Client: Here are the sequences I am starting from.
The target: MSASPIDIRALRDESRFEFVWPGGETTTLPFRFLRGRCPCANCVSENTGERLVGPEDVPADIAPVSLDTAGNYALKIGWSDNHDTGLFTWTYLKQLAHEHSQNQ
The starting binder, a nanobody: QVQLVESGGGLVQAGGSLRLSCAASGAIDGIQRMTWFRQAPGKEREFVAAVPWGIDGTTYLPSVKGRFTISRDNAKNTVYLQMSSLKPEDTAVYYCGGIESLLGKSPEKYKYWGQGTQVTVSS

Co-folded model of the target and the binder:
């Protein structure tokens, strides 16, 4: 299990999250990128593992409307398209942040 | 400079209600989350409730969940703590804190503080 971030910021004017990890590394995840990687059963088929809702299916103006932590290991995000079933573990968020930074 | 000003404290009988306000002014663009803490005599500051600025996601101390409600009015840059079913153990100075992160329950992570408002619950 990856360590939790030290800080999370929602930079709504820039449509991105900013994460500060242990050791001081700062990463960014655009809202649309993160929403398009939602791991829940409505976004990823339980039967085949196929991604059903990807970044290209997400509104360009998607934004978080609620945030909660799940225990000490995950972030639950509610989105402006009324999608709130995704649970993003710290491990997954870190993987996505690195994936995003490599595609820049 | 950020200024946080609490108000609404007072003396109330057990079972009663109070509404606390925390008005934020100044350079508040960096604030990500507003939090109520309380400090009883001889004790450390204790997290009570928090709300992210501009989105939902309220968090509560378990012992106040269901009795206290944190909310905000973005137009007034004000955060409220509605307290009901008050008990003598809720007696404390209540402080409003501002933090530049969506994480953090420990008082030492908070950059901005109000001066506090006294809440006294008599039996």
């Amino acid at each position: 299990m990856s360590a939790s971030p030290i800080d999370i910021r929602a930079l709504r004017d820039e449509s991105r999250f900013e994460f500060v990890w242990p050791g001081g590394e700062t990463t960014t995840l655009p809202f649309r990128f993160l929403r398009g990687r939602c791991p829940c059963a409505n976004c990823v088929s339980e039967n085949t593992g196929e991604r059903l809702v990807g970044p290209e299916d997400v509104p360009a103006d998607i934004a978080p409307v609620s945030l909660d932590t799940a225990g000490n290991y995950a972030l639950k995000i509610g989105w402006s398209d009324n999608h709130d079933t995704g649970l993003f573990t710290w491990t997954y968020l870190k993987q996505l942040a690195h994936e995003h930074s490599q595609n820049q | 400079q950020v200024q946080l000003v609490e108000s609404g404290g007072g003396l109330v009988q057990a079972g009663g209600s109070l509404r606390l306000s925390c008005a934020a002014s100044g350079a508040i663009d960096g604030i990500q989350r507003m939090t109520w803490f309380r400090q009883a005599p001889g004790k450390e500051r204790e997290f009570v409730a928090a709300v992210p600025w501009g989105i939902d996601g309220t968090t509560y101390l378990p012992s106040v969940k269901g009795r206290f409600t944190i909310s905000r009015d973005n137009a007034k840059n004000t955060v409220y703590l509605q307290m009901s079913s008050l008990k003598p153990e809720d007696t404390a100075v209540y402080y409003c804190g501002g933090i530049e992160s969506l994480l953090g329950k420990s008082p030492e992570k908070y950059k901005y503080w109000g001066q506090g408002t006294q809440v006294t619950v008599s039996s």
What is this target, and which part of it matters here?

Consultant: It is a gamma-butyrobetaine hydroxylase-like N-terminal domain-containing protein from Planctomycetota, and the sequence may be only one domain of it. The site lies mainly along two strands, target I6 to L11 and V65 to D68. Beside them are the loop residues P5, A63 and P64, and the helix residues R12 and F31. The surface is mostly greasy, with charges at D7, R9, R12 and D68. Every structure and every binding outcome we discuss is computed; none has been measured. Binder numbering simply runs along the chain.

Client: Start with CDR3. How would binding shift if the binder took on L to F at position 102?

Consultant: It would probably weaken, so the starting design remains the parent. This change swaps a flexible greasy side chain for a flat aromatic one. Neither version has a reliably modelled placement on the target, so the contacts cannot say why.

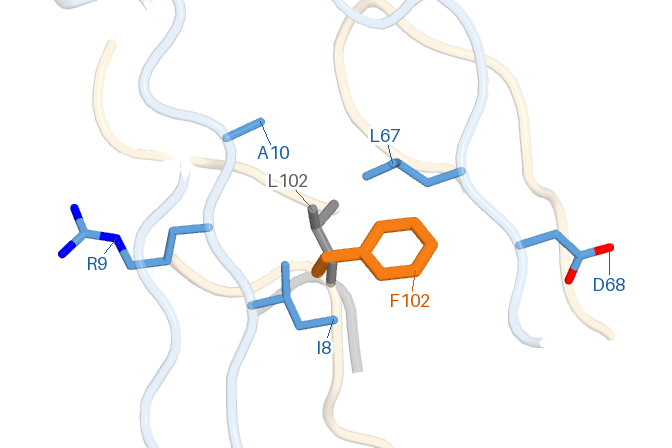
L to F at position 102 of the binder, with target residues I8, R9, A10, L67 and D68; the old side chain is gray, the new one orange and the target blue. These views use one predicted model apiece and draw its polar contacts as dashes; only those that persist from model to model count as bonds in the text.

Client: Now CDR2. Does G to K at position 57 make this a better or a worse binder?

Consultant: A worse binder, by prediction, and the parent stands. Lysine brings length and a positive charge where glycine has no side chain at all. With no dependable pose before or after, the reason stays open.

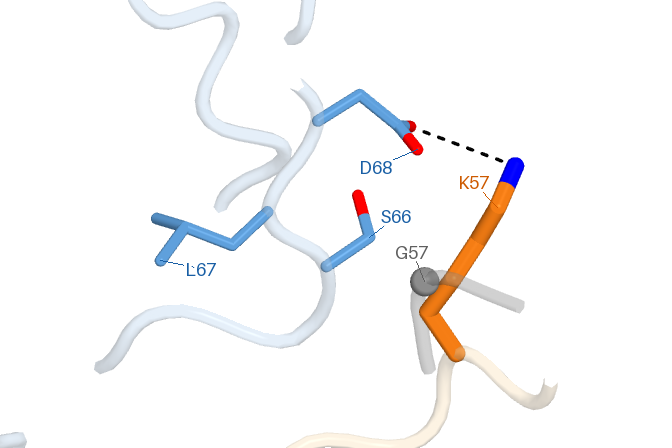
G to K at position 57 of the binder, with target residues S66, L67 and D68.

Client: Back in CDR3, take two neighbours together: L to Y at position 102 and L to I at position 103. Is that mutant stronger or weaker than the parent?

Consultant: Weaker, the predictions say, so neither change is kept. Y102 adds an aromatic ring with a polar hydroxyl, while I103 stays greasy and only changes shape. The interface is again not modelled with confidence, and the pair does not show which change costs more.

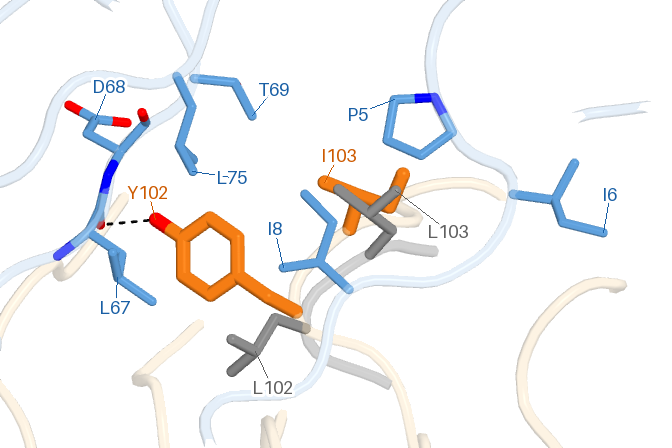
L to Y at position 102 and L to I at position 103 of the binder, with target residues including I6, I8, L67 and D68.

Client: Suppose L to I at position 103 is paired instead with D to G at position 29, in CDR1. Does that compromise the hold on the target?

Consultant: Unlikely; the hold is predicted to tighten, and this mutant becomes the parent with both changes. The pose is now clear enough to read. I103 rests against target I8, a greasy pairing, while G29 has no lasting contact with the target. Leucine is just as greasy as isoleucine, so polarity alone does not explain the gain, and the two changes share the credit.

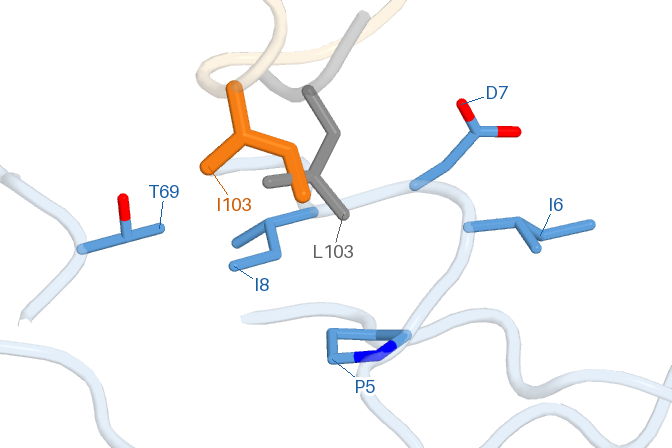
L to I at position 103 of the binder, with target residues P5, I6, D7, I8 and T69.

Client: On that new parent, does the binder engage the target more strongly with D to Y at position 56, in CDR2, and L to I at position 102, in CDR3?

Consultant: No, much less strongly by prediction, and both are dropped. In the parent, L102 pairs backbone to backbone with target I8, and its side chain lies against R9, A10 and L67. D56 only grazes R12, P64, V65 and S66. With both changes, neither residue has a trustworthy placement. Y56 replaces a small charged side chain with a bulky aromatic one, which may fit poorly, but the mutant does not separate the two effects.

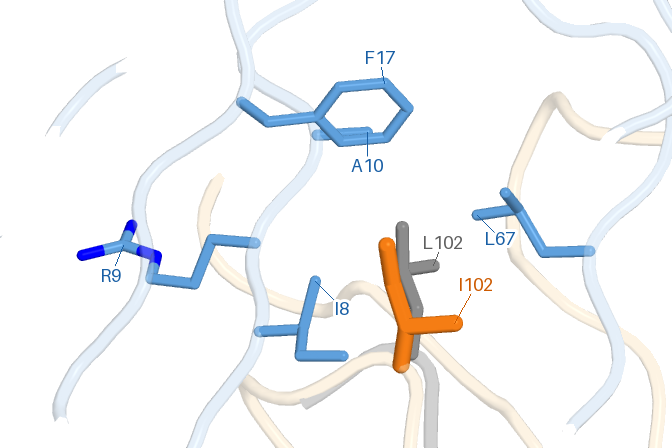
L to I at position 102 of the binder, with target residues I8, R9, A10, F17 and L67.

Client: How does binding shift with a single change in CDR2, G to W at position 54?

Consultant: It would probably strengthen, and by a wide margin; W54 joins the parent. G54 does little more than brush target R12. W54 covers A10, R12, F31 and P64, and its side chain hydrogen-bonds to the backbone of A10. The likely reason is that a large aromatic side chain fills space that glycine leaves empty. As the only change, it earns the predicted gain by itself.

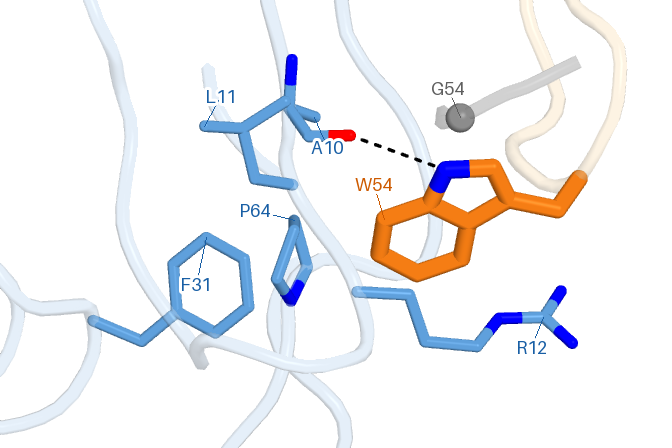
G to W at position 54 of the binder, with the old binder laid onto the new pose and target residues A10, L11, R12, F31 and P64.

Client: With W54 in place, do G to L at position 30, in CDR1, and L to V at position 102, in CDR3, give a better or a worse binder?

Consultant: A far worse binder, as modelled, so the parent is unchanged. Position 30 makes no steady contact with either residue. V102 keeps the backbone hydrogen bond to target I8 and still touches I8, but it trades R9 and A10 for L67. Elsewhere, D56 loses its packing on S66 and its backbone bond with L67, and S101 loses its side-chain bond to the backbone of I8. Valine is shorter than leucine, which may account for the lost reach, though L30 could also contribute.

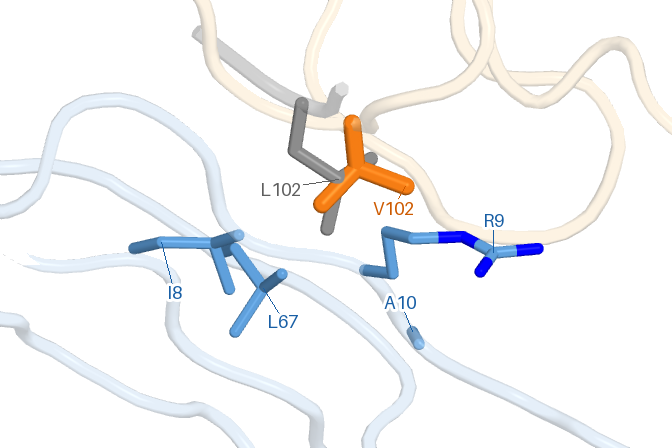
L to V at position 102 of the binder, with target residues I8, R9, A10 and L67.

Client: Next, three changes: Q to Y at position 32 in CDR1, W to G at position 54 in CDR2, and L to V at position 102 in CDR3. Stronger or weaker than the parent?

Consultant: Far weaker, on the predictions, and none is carried forward. In the parent, Q32 lies on target R9 and A10, and its side chain hydrogen-bonds to the backbone of A10. W54 covers A10, R12, F31 and P64, and L102 holds I8, R9 and A10. The mutant has no reliable pose for any of the three. Removing the large tryptophan side chain probably matters, given what adding it does, but the other two changes may add to the loss.

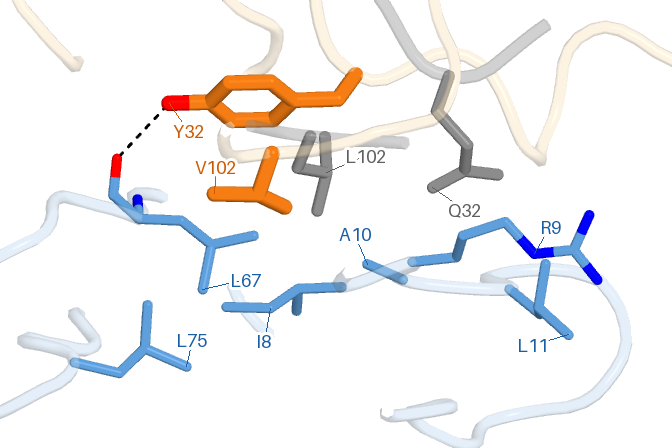
Q to Y at position 32 and L to V at position 102 of the binder, with target residues including I8, R9, A10 and L67.

Client: Would the hold suffer from W to F at position 54 and I to F at position 55, both in CDR2, with S to T at position 101 in CDR3?

Consultant: Yes, it is likely to be badly compromised, and the parent stays. Before the changes, I55 sits against target P64, V65 and S66, while S101 contacts D7 and hydrogen-bonds both to it and to the backbone of I8. Afterwards the modelled interface is no longer dependable at any of these positions. Phenylalanine is aromatic like tryptophan but smaller, and has no polar group to hydrogen-bond; that may be part of the loss, which three changes share.

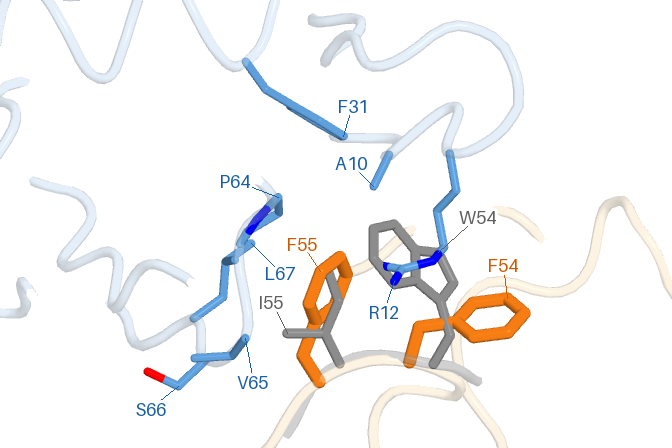
W to F at position 54 and I to F at position 55 of the binder, with target residues including A10, R12, F31, P64 and V65.

Client: Let W to F at position 54 come with I to L at position 103 in CDR3. Does the binder engage the target more strongly?

Consultant: No, far less strongly according to the predictions, so W54 and I103 remain. This time the contacts can be read. F54 keeps only R12, losing A10, F31, P64 and the hydrogen bond to the backbone of A10. L103 still lies on P5, D7 and I8 but gives up I6, and nearby L102 lets go of A10. The smaller ring at position 54 plausibly explains the narrower coverage there, though L103 may share the blame.

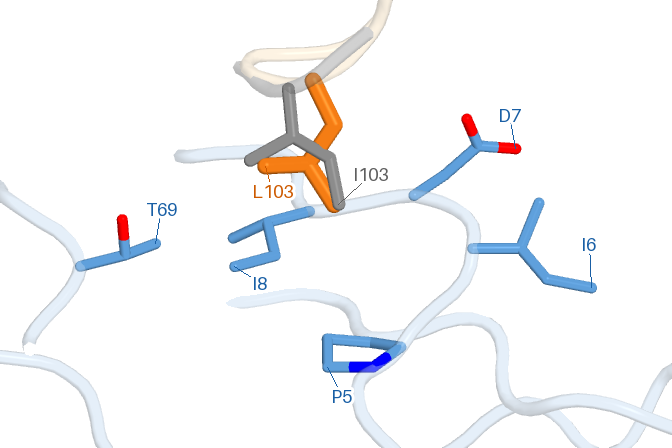
I to L at position 103 of the binder, with target residues P5, I6, D7, I8 and T69.

Client: How does binding shift with G to N at position 30, in CDR1, and S to T at position 101, in CDR3?

Consultant: It would probably weaken, and greatly; the parent is kept. The contacts do not show why. T101 retains everything S101 has: the packing and hydrogen bond with target D7, and the bond to the backbone of I8. N30 merely grazes R9, where G30 has no steady contact.

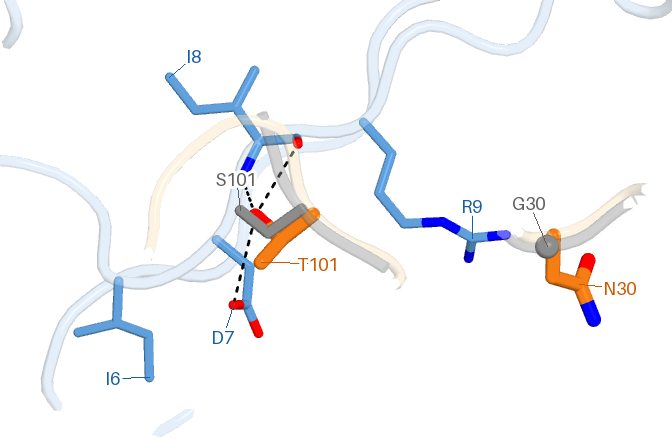
G to N at position 30 and S to T at position 101 of the binder, with target residues I6, D7, I8 and R9.

Client: Consider one change at the edge of CDR1, I to T at position 28. Better or worse?

Consultant: Neither; it is predicted to stay comparable, and I28 is retained. Neither the greasy isoleucine nor the more polar threonine makes a steady contact with the target, which fits the lack of effect.

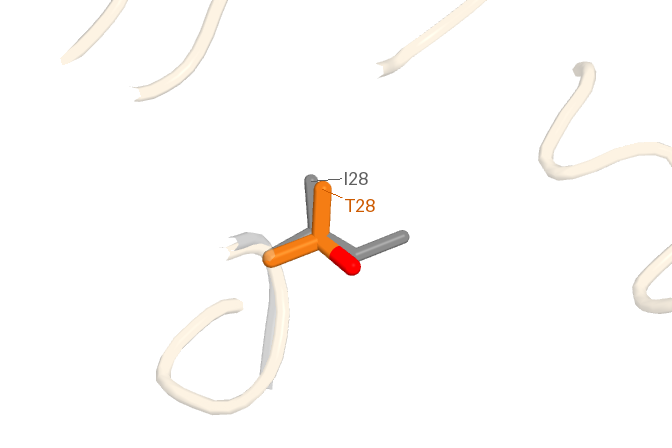
I to T at position 28 of the binder, with no target residue close enough to be drawn.

Client: And the mutant with W to Q at position 54 in CDR2 and S to N at position 101 in CDR3: stronger or weaker than the parent?

Consultant: Much weaker, as computed, so both are left out. Q54 only skims target A10, L11 and R12, without the broad cover or the hydrogen bond of W54. N101 keeps the contacts of S101 and adds a side-chain bond to the backbone of I6. Meanwhile D56 loses its backbone bonds with V65 and L67 and its packing on S66, gaining only packing on V65. A polar, non-aromatic side chain probably suits position 54 poorly, and the extra bond from N101 does not rescue the mutant.

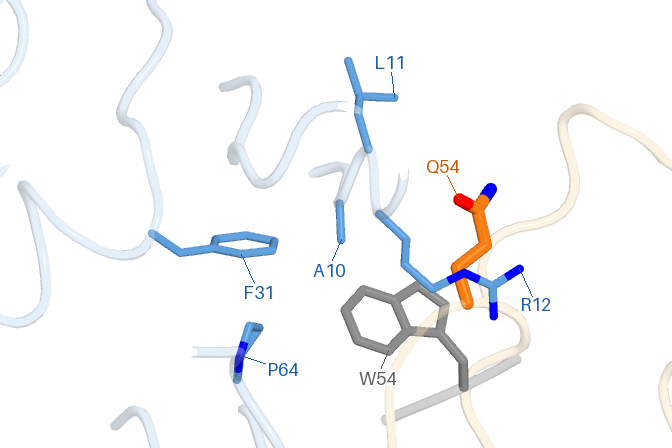
W to Q at position 54 of the binder, with target residues A10, L11, R12, F31 and P64.

Client: Do I to Q at position 55 and G to D at position 57, in CDR2, compromise the hold when combined with S to P at position 101, in CDR3?

Consultant: Yes, severely, by prediction, and the parent stands. I55 leaves its place on target P64, V65 and S66, G57 its light touch on L67 and D68, and S101 its bonds to D7 and the backbone of I8. No reliable arrangement replaces them. Proline lacks the hydroxyl of serine, so it cannot remake those side-chain bonds, but the three changes cannot be ranked.

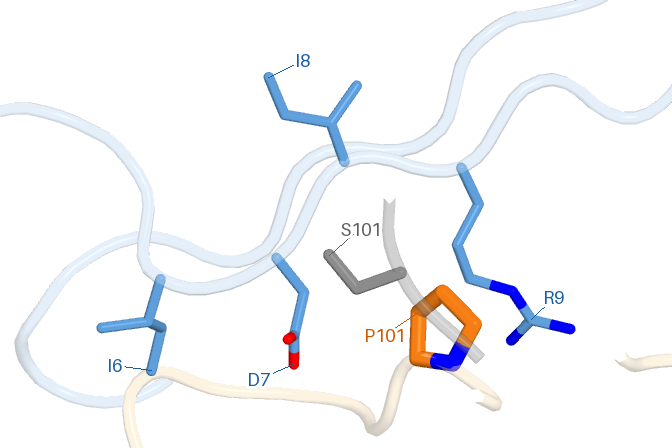
S to P at position 101 of the binder, with the variant laid onto the earlier design's pose and target residues I6, D7, I8 and R9.

Client: Now R to L at position 33 in CDR1, with I to P at position 55 and D to E at position 56 in CDR2. Does the binder engage the target more strongly?

Consultant: Yes, more strongly, the predictions suggest, and all three enter the parent. P55 keeps the contacts of I55 with target P64, V65 and S66 and adds L67. E56 preserves the backbone bonds with V65 and L67 and the packing on S66, as expected from a side chain of the same charge. Position 33 has no steady contact either way. W54 loses its hydrogen bond to the backbone of A10, yet the mutant still comes out ahead. The added greasy contact at P55 may help, but no single change can claim the gain.

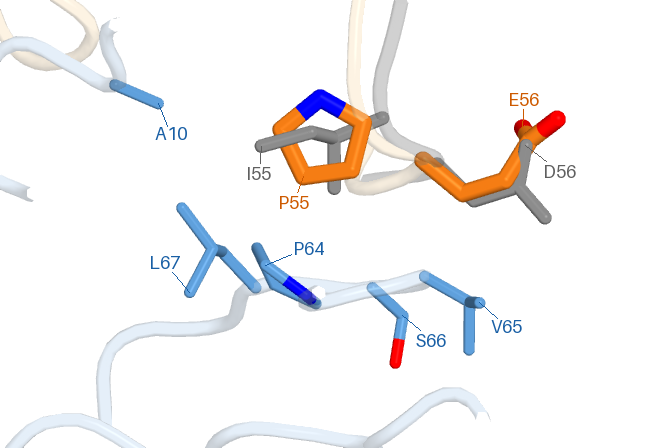
I to P at position 55 and D to E at position 56 of the binder, with target residues A10, P64, V65, S66 and L67.

Client: From there, how does binding shift with P to T at position 55 in CDR2, plus S to F at position 101 and I to P at position 103 in CDR3?

Consultant: It would probably weaken by a large margin, so all three are rejected. The parent has P55 on target P64, V65, S66 and L67, S101 bonded to D7 and the backbone of I8, and I103 on P5, I6, D7 and I8. None of these contacts survives in a dependable pose. F101 cannot replace the hydrogen bonds of the serine side chain, a likely part of the loss, but the other two changes are not separated from it.

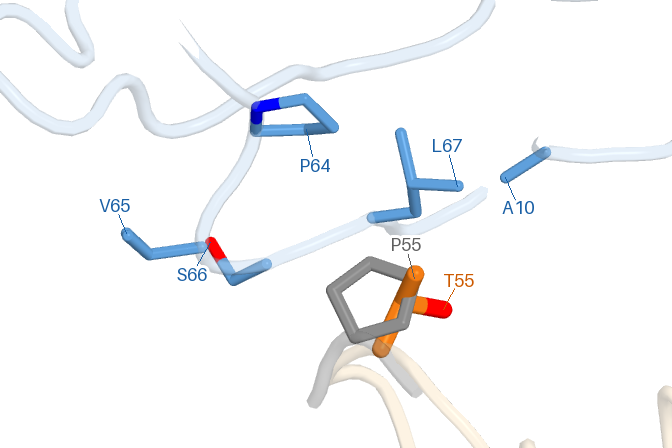
P to T at position 55 of the binder, with the variant laid onto the earlier design's pose and target residues A10, P64, V65, S66 and L67.

Client: Which design is best overall?

Consultant: The last parent, which carries D29G, R33L, G54W, I55P, D56E and L103I. It is predicted to bind far better than the starting design, with a confidently modelled interface.
The best design: QVQLVESGGGLVQAGGSLRLSCAASGAIGGIQLMTWFRQAPGKEREFVAAVPWWPEGTTYLPSVKGRFTISRDNAKNTVYLQMSSLKPEDTAVYYCGGIESLIGKSPEKYKYWGQGTQVTVSS

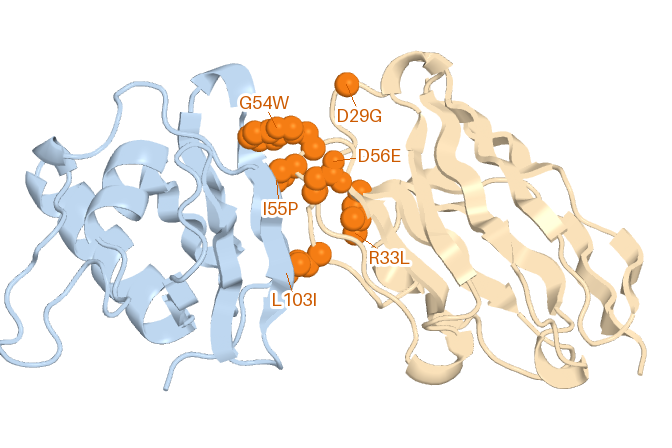
The whole complex, with the target pale blue, the binder pale orange and the side chains that differ from the start shown as orange spheres.

Client: What does this target want from a binder, then?

Consultant: The predictions favor a broad greasy surface backed by a few well-placed polar contacts. The clearest lesson is a large aromatic at position 54: W54 covers target A10, R12, F31 and P64, and its gain is isolated. Mutants with G, F or Q there all fall well behind, though always alongside other changes.

In CDR3, keep L102 against I8, R9 and A10; F, Y, I and V all appear in weaker mutants, though only F is tested alone. I103 suits the patch from P5 to I8, but its own contribution is never isolated. S101 bonds to D7 and the backbone of I8. Its replacements T, N, P and F all occur in much weaker combinations, even where T and N keep those bonds, so contacts are not the whole story. K109, never varied, forms a salt bridge with D7 and hydrogen-bonds to the backbone of I6, so a positive charge looks suitable there.

In CDR2, P55 offers compact greasy contact with P64 through L67, and an acidic residue at position 56 accompanies the backbone pairing with V65 and L67. In CDR1, Q32 supplies a polar side chain that reaches the backbone of A10.

Avoid shrinking or replacing W54, and be wary of disturbing S101 or L102. Leave G57 alone: K weakens the starting design by itself, and D appears in a failing combination. Treat G30 cautiously too, since L and N both occur in much weaker mutants without a clear contact reason. Position 28 looks tolerant, at least of threonine.